# Antibody variants against a Streptomyces PRC-barrel domain protein

The target is a PRC-barrel domain protein from Streptomyces: MNRSEKPATTLSHGELPHPRGTLVRDTISERTGLLTGVLDERLKKSGNLVSRQAFMVPEGGGIEWDAPLDRVRPVEPGDTA

The starting antibody Fv, numbered sequentially along each chain, is: VH: EVQLVQSGAEVKKPGESLKISCKGSGYFLPYDFIGWVRQMPGKGLEWMGLIIIKKSYIEYSPSFQGQVTISADKSITTAYLQWSSLKASDTAMYYCARGKAPNTSGIGSWGQGTLVTVSS VL: DIVMTQTPLSSPVTLGQPASISCRSSQSLVNSNGNTYLSWLQQRPGQPPRLLIYEVSNRYSGVPDRFSGSGAGTDFTLKISRVEAEDVGVYYCMQGLQHSGTFGGGTKVEIK

Predicted structure:
Amino acid sequence: MNRSEKPATTLSHGELPHPRGTLVRDTISERTGLLTGVLDERLKKSGNLVSRQAFMVPEGGGIEWDAPLDRVRPVEPGDTA
Amino acid sequence: EVQLVQSGAEVKKPGESLKISCKGSGYFLPYDFIGWVRQMPGKGLEWMGLIIIKKSYIEYSPSFQGQVTISADKSITTAYLQWSSLKASDTAMYYCARGKAPNTSGIGSWGQGTLVTVSS
Amino acid sequence: DIVMTQTPLSSPVTLGQPASISCRSSQSLVNSNGNTYLSWLQQRPGQPPRLLIYEVSNRYSGVPDRFSGSGAGTDFTLKISRVEAEDVGVYYCMQGLQHSGTFGGGTKVEIK
Repeated sequence: MNRSEKPATTLSHGELPHPRGTLVRDTISERTGLLTGVLDERLKKSGNLVSRQAFMVPEGGGIEWDAPLDRVRPVEPGDTA
Repeated sequence: EVQLVQSGAEVKKPGESLKISCKGSGYFLPYDFIGWVRQMPGKGLEWMGLIIIKKSYIEYSPSFQGQVTISADKSITTAYLQWSSLKASDTAMYYCARGKAPNTSGIGSWGQGTLVTVSS
Repeated sequence: DIVMTQTPLSSPVTLGQPASISCRSSQSLVNSNGNTYLSWLQQRPGQPPRLLIYEVSNRYSGVPDRFSGSGAGTDFTLKISRVEAEDVGVYYCMQGLQHSGTFGGGTKVEIK
């Protein structure tokens, strides 16, 4: 029953759900940043989506970070104190 | 300013193993990759595969799957390209190059190249 | 795989005259995000490649303005408005739509 084989995948540029530079929040870590890109990971054989990672930079600059895209939501005006 | 420094030229015989290196300096983002490119004498550039060192993710070009091994040592930001048994047809210049994900289609940082000569 | 086809294979030019290099891809290089992932590289004799143009028409830092890129979809062009001696070398187009990129076959620019 035990299977340890991982299917081969490929990475490609993904669609941004919001314009580049949109201020977003990771709803789990509560970290905010400016959305810069998305990477899709898909199975090579089927093309089925495995994951989407969102990429952000901190407001005012700093080190780029990433989170699962489905955790990332736009910050509405007035949401941050 | 990522700089890529490759290991020195190699002269080998068919059947020998070889591991060449590409050391990055400067800051690597979590999804930045080191790609390997082959250039056979007098020929063009061929993409071999890539490694995202910080994610331990490896992707091979189909022509090179099973022909070489790409690996890395995260602690020293170094990627490797390895053959278990060299052939004369492996004689080529090998470049490493850094690609930035996901914001650019260009590869702006290239190593100086490692010439591998395989002859009896 | 995306196939990149370059023409001509060789482009001998007189110093100070223009050169034009074409690249065609087997499928569109436009991603659903609206960006087009085509770049141009220059390889001078005995040197590693260097980036000239990214995303069709953007000159990389330090690249002289005599180099320009254009095109859309599957058809792209690199132009050198006035060829200088230092421009001798092989020019490659490259697709970056997939992280496992591919190169064109190269175009040699040389002084006649």

All structures and binding outcomes here are computed predictions, not measurements.

## The light-chain loops

If light p.Asn35Phe goes into the starting design, is the complex more or less stable?

Result: More stable, as modelled. Light Asn35, in CDR1, has no lasting contact with the target, whereas phenylalanine lies against target Leu16 and Arg20. A ring suits both the leucine and the long, flat-ended arginine, which probably outweighs the contacts lost between heavy Glu59 and target Thr10 and between light Asn31 and target His13. This variant becomes the current lead.

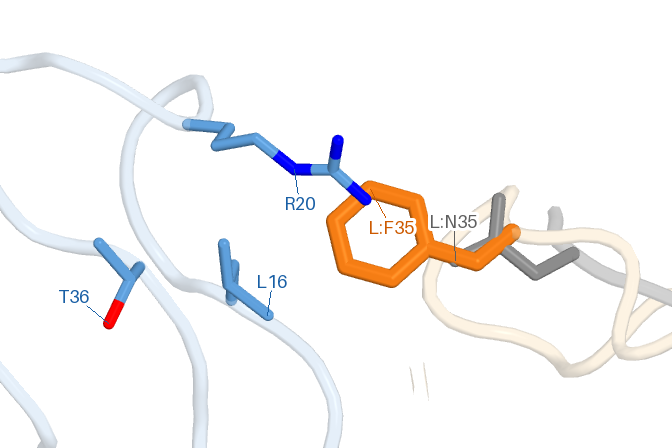
Light p.Asn35Phe, with the old side chain gray, the new one orange, and target Leu16, Arg20 and Thr36 blue. Only one of the repeated predictions is pictured each time, with dashes for its possible hydrogen bonds; the text goes by what most predictions agree on, which may be fewer bonds.

Good or bad for binding: light p.Asn33Asp?

Result: Neither, by prediction. Aspartate is about the size of asparagine and rests on target Leu16 in the same way. Polar contacts appear elsewhere, including a salt bridge from heavy Lys100 to target Glu64, but light Phe35 leaves target Leu16 and light Tyr37 loses its hydrogen bond to target His13. These shifts may cancel, and the mutation is not kept.

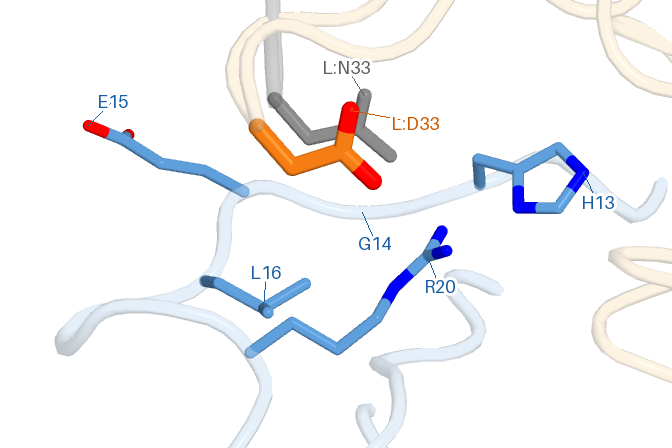
Light p.Asn33Asp beside target His13 to Leu16 and Arg20.

Is the current lead improved by light p.Glu55Asp?

Result: It appears not; predicted binding worsens. Either acid at this CDR2 position forms a salt bridge with target Arg20. Aspartate is a methylene shorter, so it may reach the arginine with poorer geometry. A new hydrogen bond from heavy Tyr57 to target Thr10 does not compensate, and glutamate stays.

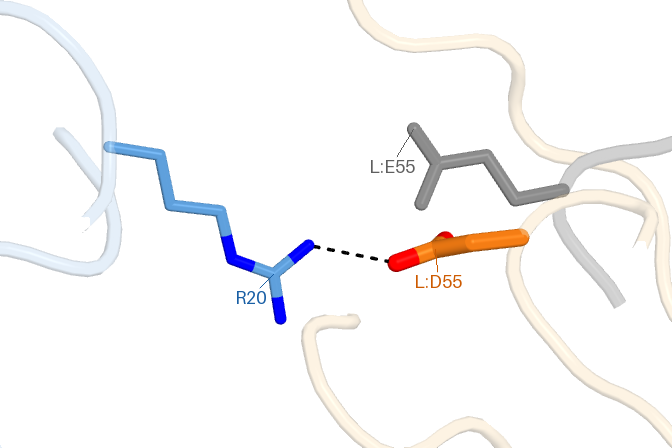
Light p.Glu55Asp with target Arg20.

Is the light p.Tyr37Gln variant likely to gain or lose affinity?

Result: It is expected to lose affinity. Light Tyr37, in CDR1, both presses against target His13 and hydrogen-bonds to it. Glutamine offers hydrogen bonding but no ring, which may be what matters. The variant cannot be placed reliably on the target, however, so its contacts are unknown.

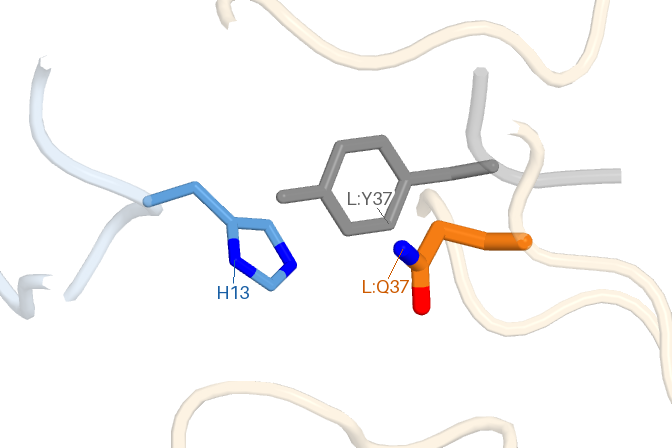
Light p.Tyr37Gln with target His13.

## Around heavy CDR1 and CDR2

With heavy p.Tyr31His in the binder, would the complex be more or less stable?

Result: Less stable, in the prediction. Heavy Tyr31, in CDR1, covers a patch of target strand residues: Leu39, Gln53, Phe55 and Asp66. Histidine stays on that patch and hydrogen-bonds to the aspartate, which heavy Pro30 now touches too. A smaller, more polar ring is plausibly a poorer partner for the leucine and phenylalanine.

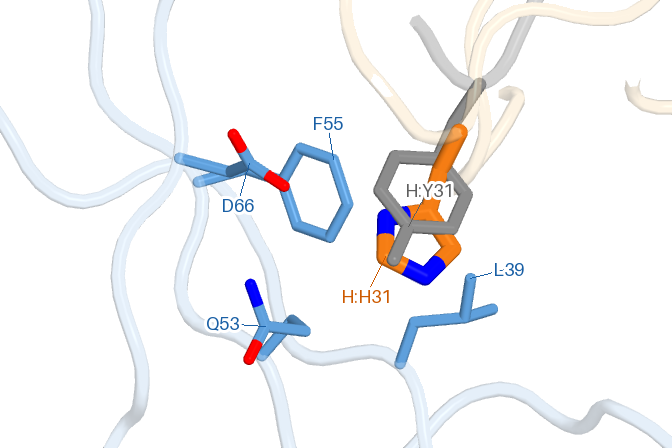
Heavy p.Tyr31His among target Leu39, Gln53, Phe55 and Asp66.

Are heavy p.Tyr57Phe and light p.Asn31Ser together good or bad for binding?

Result: Neither good nor bad, as computed. Heavy Tyr57, in CDR2, lies along target Thr10 and Leu11 and hydrogen-bonds to the leucine's backbone. Phenylalanine gives up that bond but retains the packing and extends it to target Thr9. Light residue 31 only grazes target His13, before and after. The hydroxyl looks dispensable, at least in this pairing, and the current lead stands.

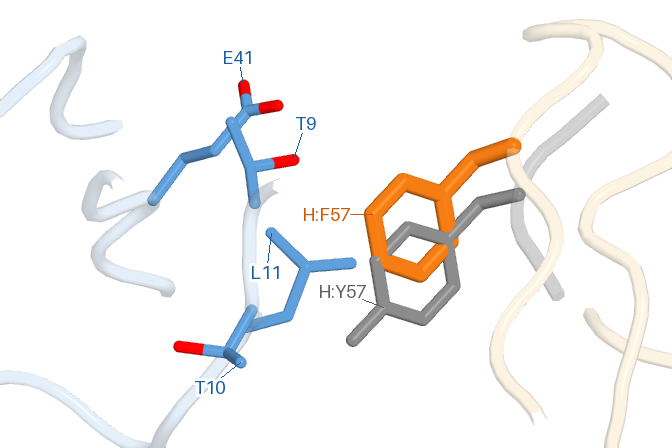
Heavy p.Tyr57Phe near target Thr9, Thr10, Leu11 and Glu41.

Do heavy p.Leu29Pro and heavy p.Ile52Leu improve the binder?

Result: It appears not; predicted binding hardly changes. Heavy Leu29 sits against target Ile63 and Glu64, and proline makes no persistent contact in its place. At heavy position 52, either isomer merely brushes target Leu11. The lost packing may be worth little, although the mutations could offset each other. Neither is carried forward.

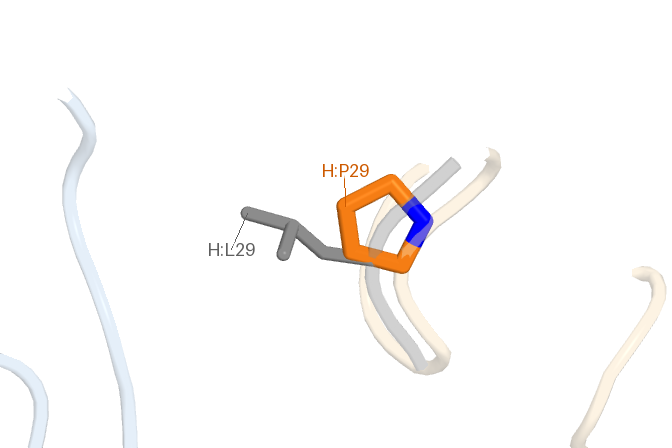
Heavy p.Leu29Pro, with the earlier binder overlaid on the new pose and no target residue near enough to draw.

Should we expect heavy p.Tyr57Leu to raise or lower affinity?

Result: It is predicted to lower it. Leucine still meets target Leu11 but loses tyrosine's backbone hydrogen bond and its packing against target Thr10. Heavy Ile52 and Glu59 pick up contacts on the same strand without making good the loss. Since phenylalanine is tolerated in the earlier pair, a broad, flat ring seems to be the useful feature.

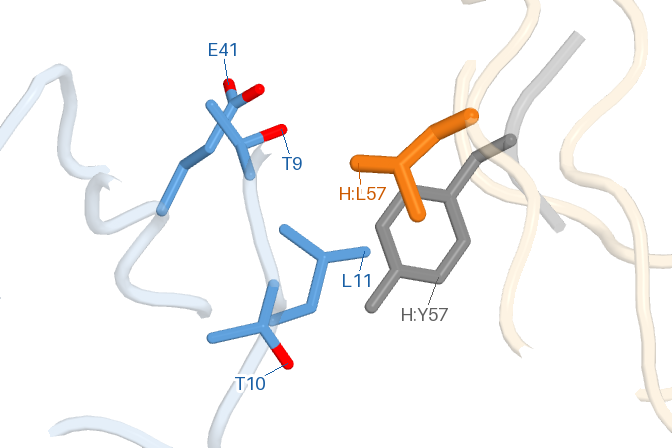
Heavy p.Tyr57Leu near target Thr9, Thr10, Leu11 and Glu41.

## Both CDR1 loops and light CDR3

If light p.Asn33Gly and light p.Phe35Tyr go in together, is the complex more or less stable?

Result: The modelled complex is less stable. In the current lead, both positions lean on target Leu16. Glycine only skims that leucine and target Arg20, while tyrosine holds the arginine alone. Uncovering the hydrophobic leucine is a reasonable explanation, but the cost cannot be divided between the mutations.

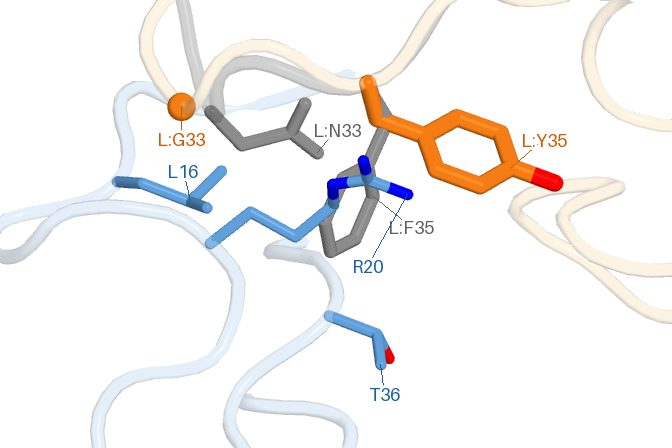
Light p.Phe35Tyr and p.Asn33Gly with target Leu16, Arg20 and Thr36, the earlier binder overlaid on the new pose.

Good or bad for binding: heavy p.Tyr31Phe?

Result: Bad, by prediction. Phenylalanine touches target Leu39, Gln53, Phe55 and Asp66 just as tyrosine does, so the contacts do not explain the drop. The hydroxyl may suit the polar side of this patch, even without a modelled hydrogen bond.

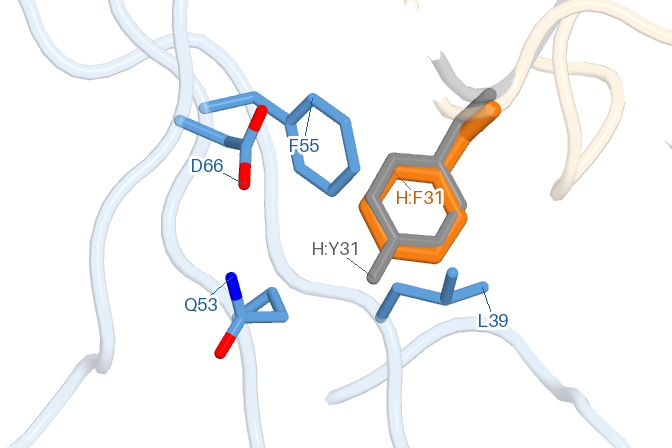
Heavy p.Tyr31Phe among target Leu39, Gln53, Phe55 and Asp66.

Is the binder improved by heavy p.Tyr31Glu with light p.Asn33His?

Result: It appears not; predicted binding is far worse. No dependable pose emerges, so we can reason only from the old contacts. Glutamate would put a negative charge near target Asp66 and take the ring away from target Leu39 and Phe55, while histidine would add bulk beside target Leu16. Either or both could be responsible.

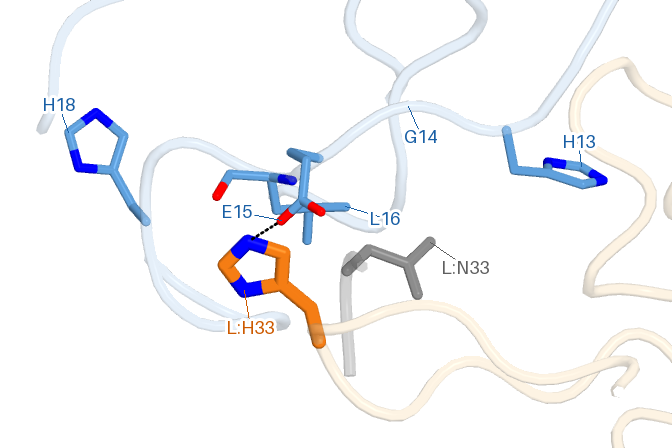
Light p.Asn33His beside target His13 to Leu16 and His18.

Is a variant with heavy p.Tyr31His and light p.Phe35Asp likely to gain or lose affinity?

Result: A loss is predicted. The histidine, already unfavorable alone, here drops tyrosine's contact with target Gln53. Light Asp35 trades packing against target Leu16 and Arg20 for a salt bridge to the arginine, but light Glu55 loses its own, so the new charge seems only to replace an existing partner. Heavy Leu29 also leaves target Glu64, and contacts around target Thr9 and Thr10 rearrange.

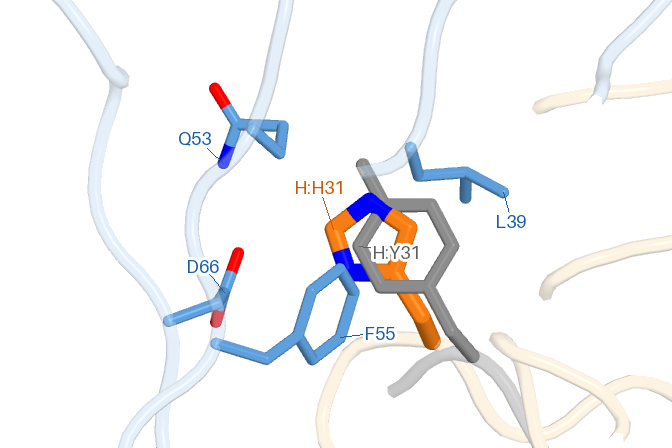
Heavy p.Tyr31His with target Leu39, Gln53, Phe55 and Asp66.

Would light p.Asn33Tyr make the complex more or less stable?

Result: Far less stable, as computed. Asparagine fits against target Leu16, but with tyrosine the binder's position becomes uncertain. Given that aspartate is tolerated, the site may have room for a compact side chain and little for a large ring.

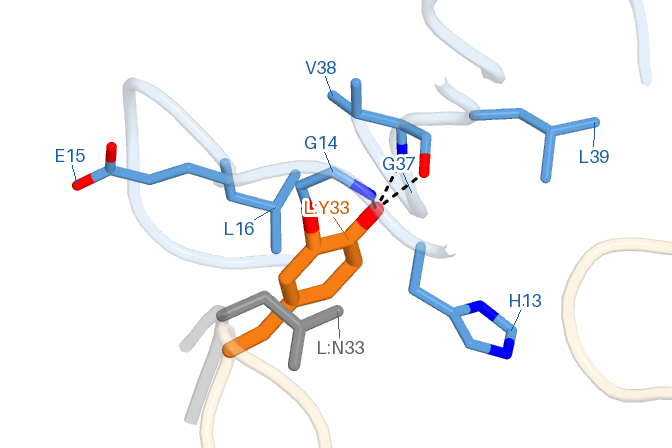
Light p.Asn33Tyr with target His13 to Leu16 and Gly37 to Leu39.

Is light p.Tyr37His plus light p.His99Glu good or bad for binding?

Result: Bad, according to the prediction. Light His37 preserves both the packing and the hydrogen bond with target His13. In CDR3, light His99 rests on target Leu11 and Ser12, whereas glutamate scarcely reaches the leucine. New contacts from light Asn33 to target Glu15 and Leu16 do not rescue the pair. A carboxylate is a poor neighbor for leucine, but the smaller ring at light position 37 may share the blame.

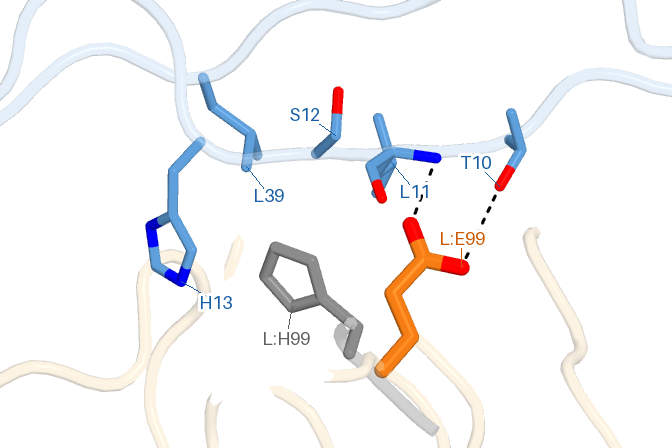
Light p.His99Glu near target Thr10 to His13 and Leu39.

Does light p.Tyr37Gly improve the current lead?

Result: It appears not; modelled binding weakens. Glycine removes the whole side chain that meets target His13 and may loosen the loop. As with glutamine, there is no trustworthy pose to inspect, though both outcomes suggest that the ring helps seat the binder.

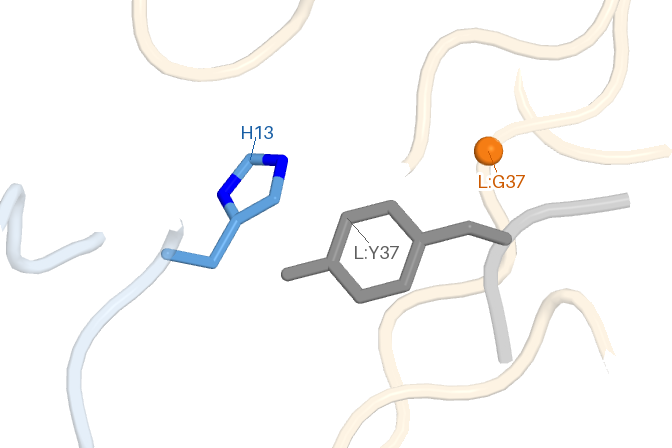
Light p.Tyr37Gly with target His13.

## Heavy CDR3 and the CDR1 loops

Is the heavy p.Pro102Leu variant likely to gain or lose affinity?

Result: A large gain is predicted. Heavy Pro102, in CDR3, touches target Gly37 and Phe55. Leucine keeps those contacts and spreads onto target Thr36 and Leu39, while its backbone hydrogen-bonds to target His13. The longer hydrophobic side chain probably fills the space above the glycine, and removing proline frees a backbone amide and relaxes the loop's geometry. This variant, which retains light Phe35, becomes the current lead.

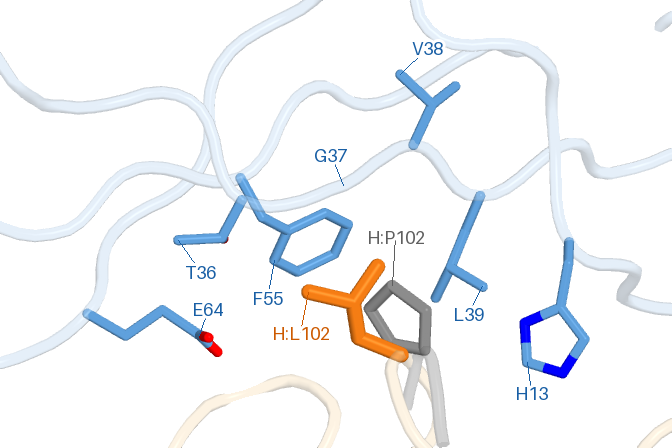
Heavy p.Pro102Leu among target His13, Thr36 to Leu39, Phe55 and Glu64.

If heavy p.Tyr31Met goes into this binder, is the complex more or less stable?

Result: Much less stable, as modelled. In the current lead, heavy Tyr31 contacts target Leu39, Phe55 and Asp66. Methionine keeps the hydrophobic partners and adds target Leu11, but abandons the aspartate. Taken with histidine and phenylalanine, this suggests that the patch prefers a large, rigid ring with a polar tip. Tyrosine stays.

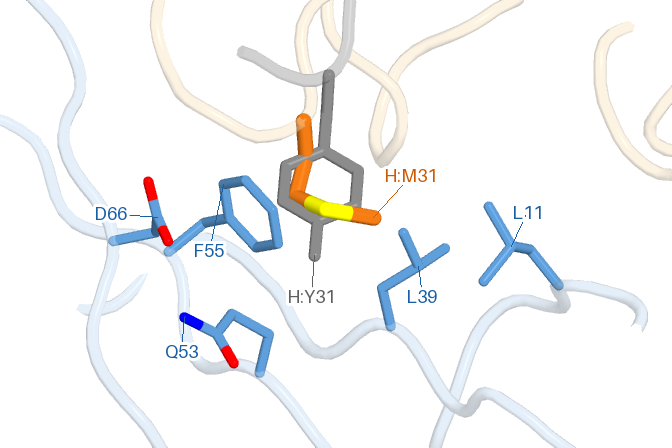
Heavy p.Tyr31Met among target Leu11, Leu39, Gln53, Phe55 and Asp66.

Good or bad for binding: heavy p.Thr104Pro with light p.Ser32Ile?

Result: Good, by prediction. Light Ser32 hardly meets target Glu15, whereas isoleucine settles against it, presumably along its nonpolar stem. Neighboring light Asn33 now touches that glutamate too and hydrogen-bonds to the backbone of target Gly14 and Leu16, although light Tyr37 and Gly96 lose hydrogen bonds to target His13. Heavy residue 104 has no sustained target contact in either form, but proline might stiffen CDR3. Neither mutation can be credited alone, and both are carried forward.

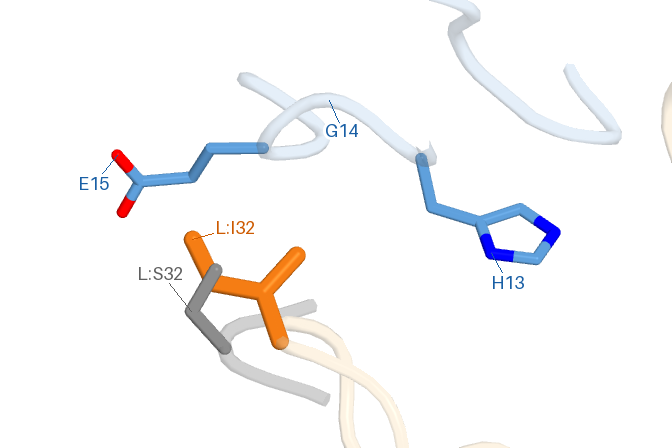
Light p.Ser32Ile beside target His13, Gly14 and Glu15.

## The interface as a whole

The best design of the series combines light p.Ser32Ile and p.Asn35Phe with heavy p.Pro102Leu and p.Thr104Pro. Its interface is modelled with confidence, and it is predicted to bind far better than the start.

Its sequence is: VH: EVQLVQSGAEVKKPGESLKISCKGSGYFLPYDFIGWVRQMPGKGLEWMGLIIIKKSYIEYSPSFQGQVTISADKSITTAYLQWSSLKASDTAMYYCARGKALNPSGIGSWGQGTLVTVSS VL: DIVMTQTPLSSPVTLGQPASISCRSSQSLVNINGFTYLSWLQQRPGQPPRLLIYEVSNRYSGVPDRFSGSGAGTDFTLKISRVEAEDVGVYYCMQGLQHSGTFGGGTKVEIK

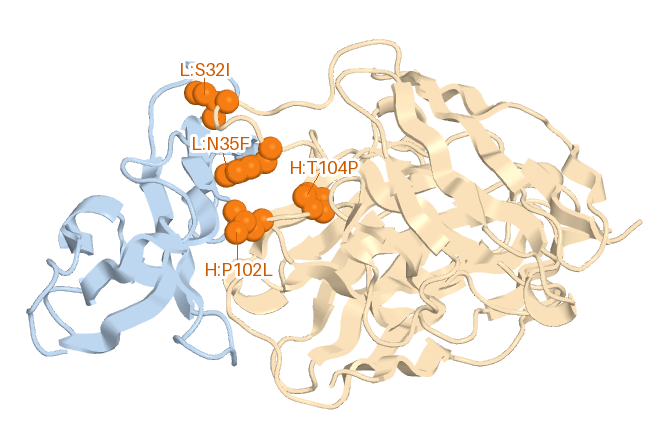
The final complex, with the target pale blue, the binder pale orange and side chains that differ from the start as orange spheres.

What, then, does this target want from a binder? On the heavy chain, the predictions favor broad coverage of the target's strands. That means hydrophobic leucine at 102 over target Gly37, Leu39 and Phe55, tyrosine at 31 against target Gln53, Phe55 and Asp66, and an aromatic ring at 57 along target Thr10 and Leu11.

On the light chain, they favor phenylalanine at 35 against target Leu16 and Arg20, the longer acid glutamate at 55 for that arginine, tyrosine at 37 on target His13, and a compact polar residue at 33. Light Ile32, light His99 and heavy Pro104 also belong to the favored design, though their support comes only from paired mutations.

The predictions argue against replacing heavy Tyr31, even conservatively, against removing the rings at heavy 57 or light 37, and against shortening light Glu55 or putting a bulky ring at light 33. They also caution against counting on a new hydrogen bond or salt bridge when it comes at the expense of packing.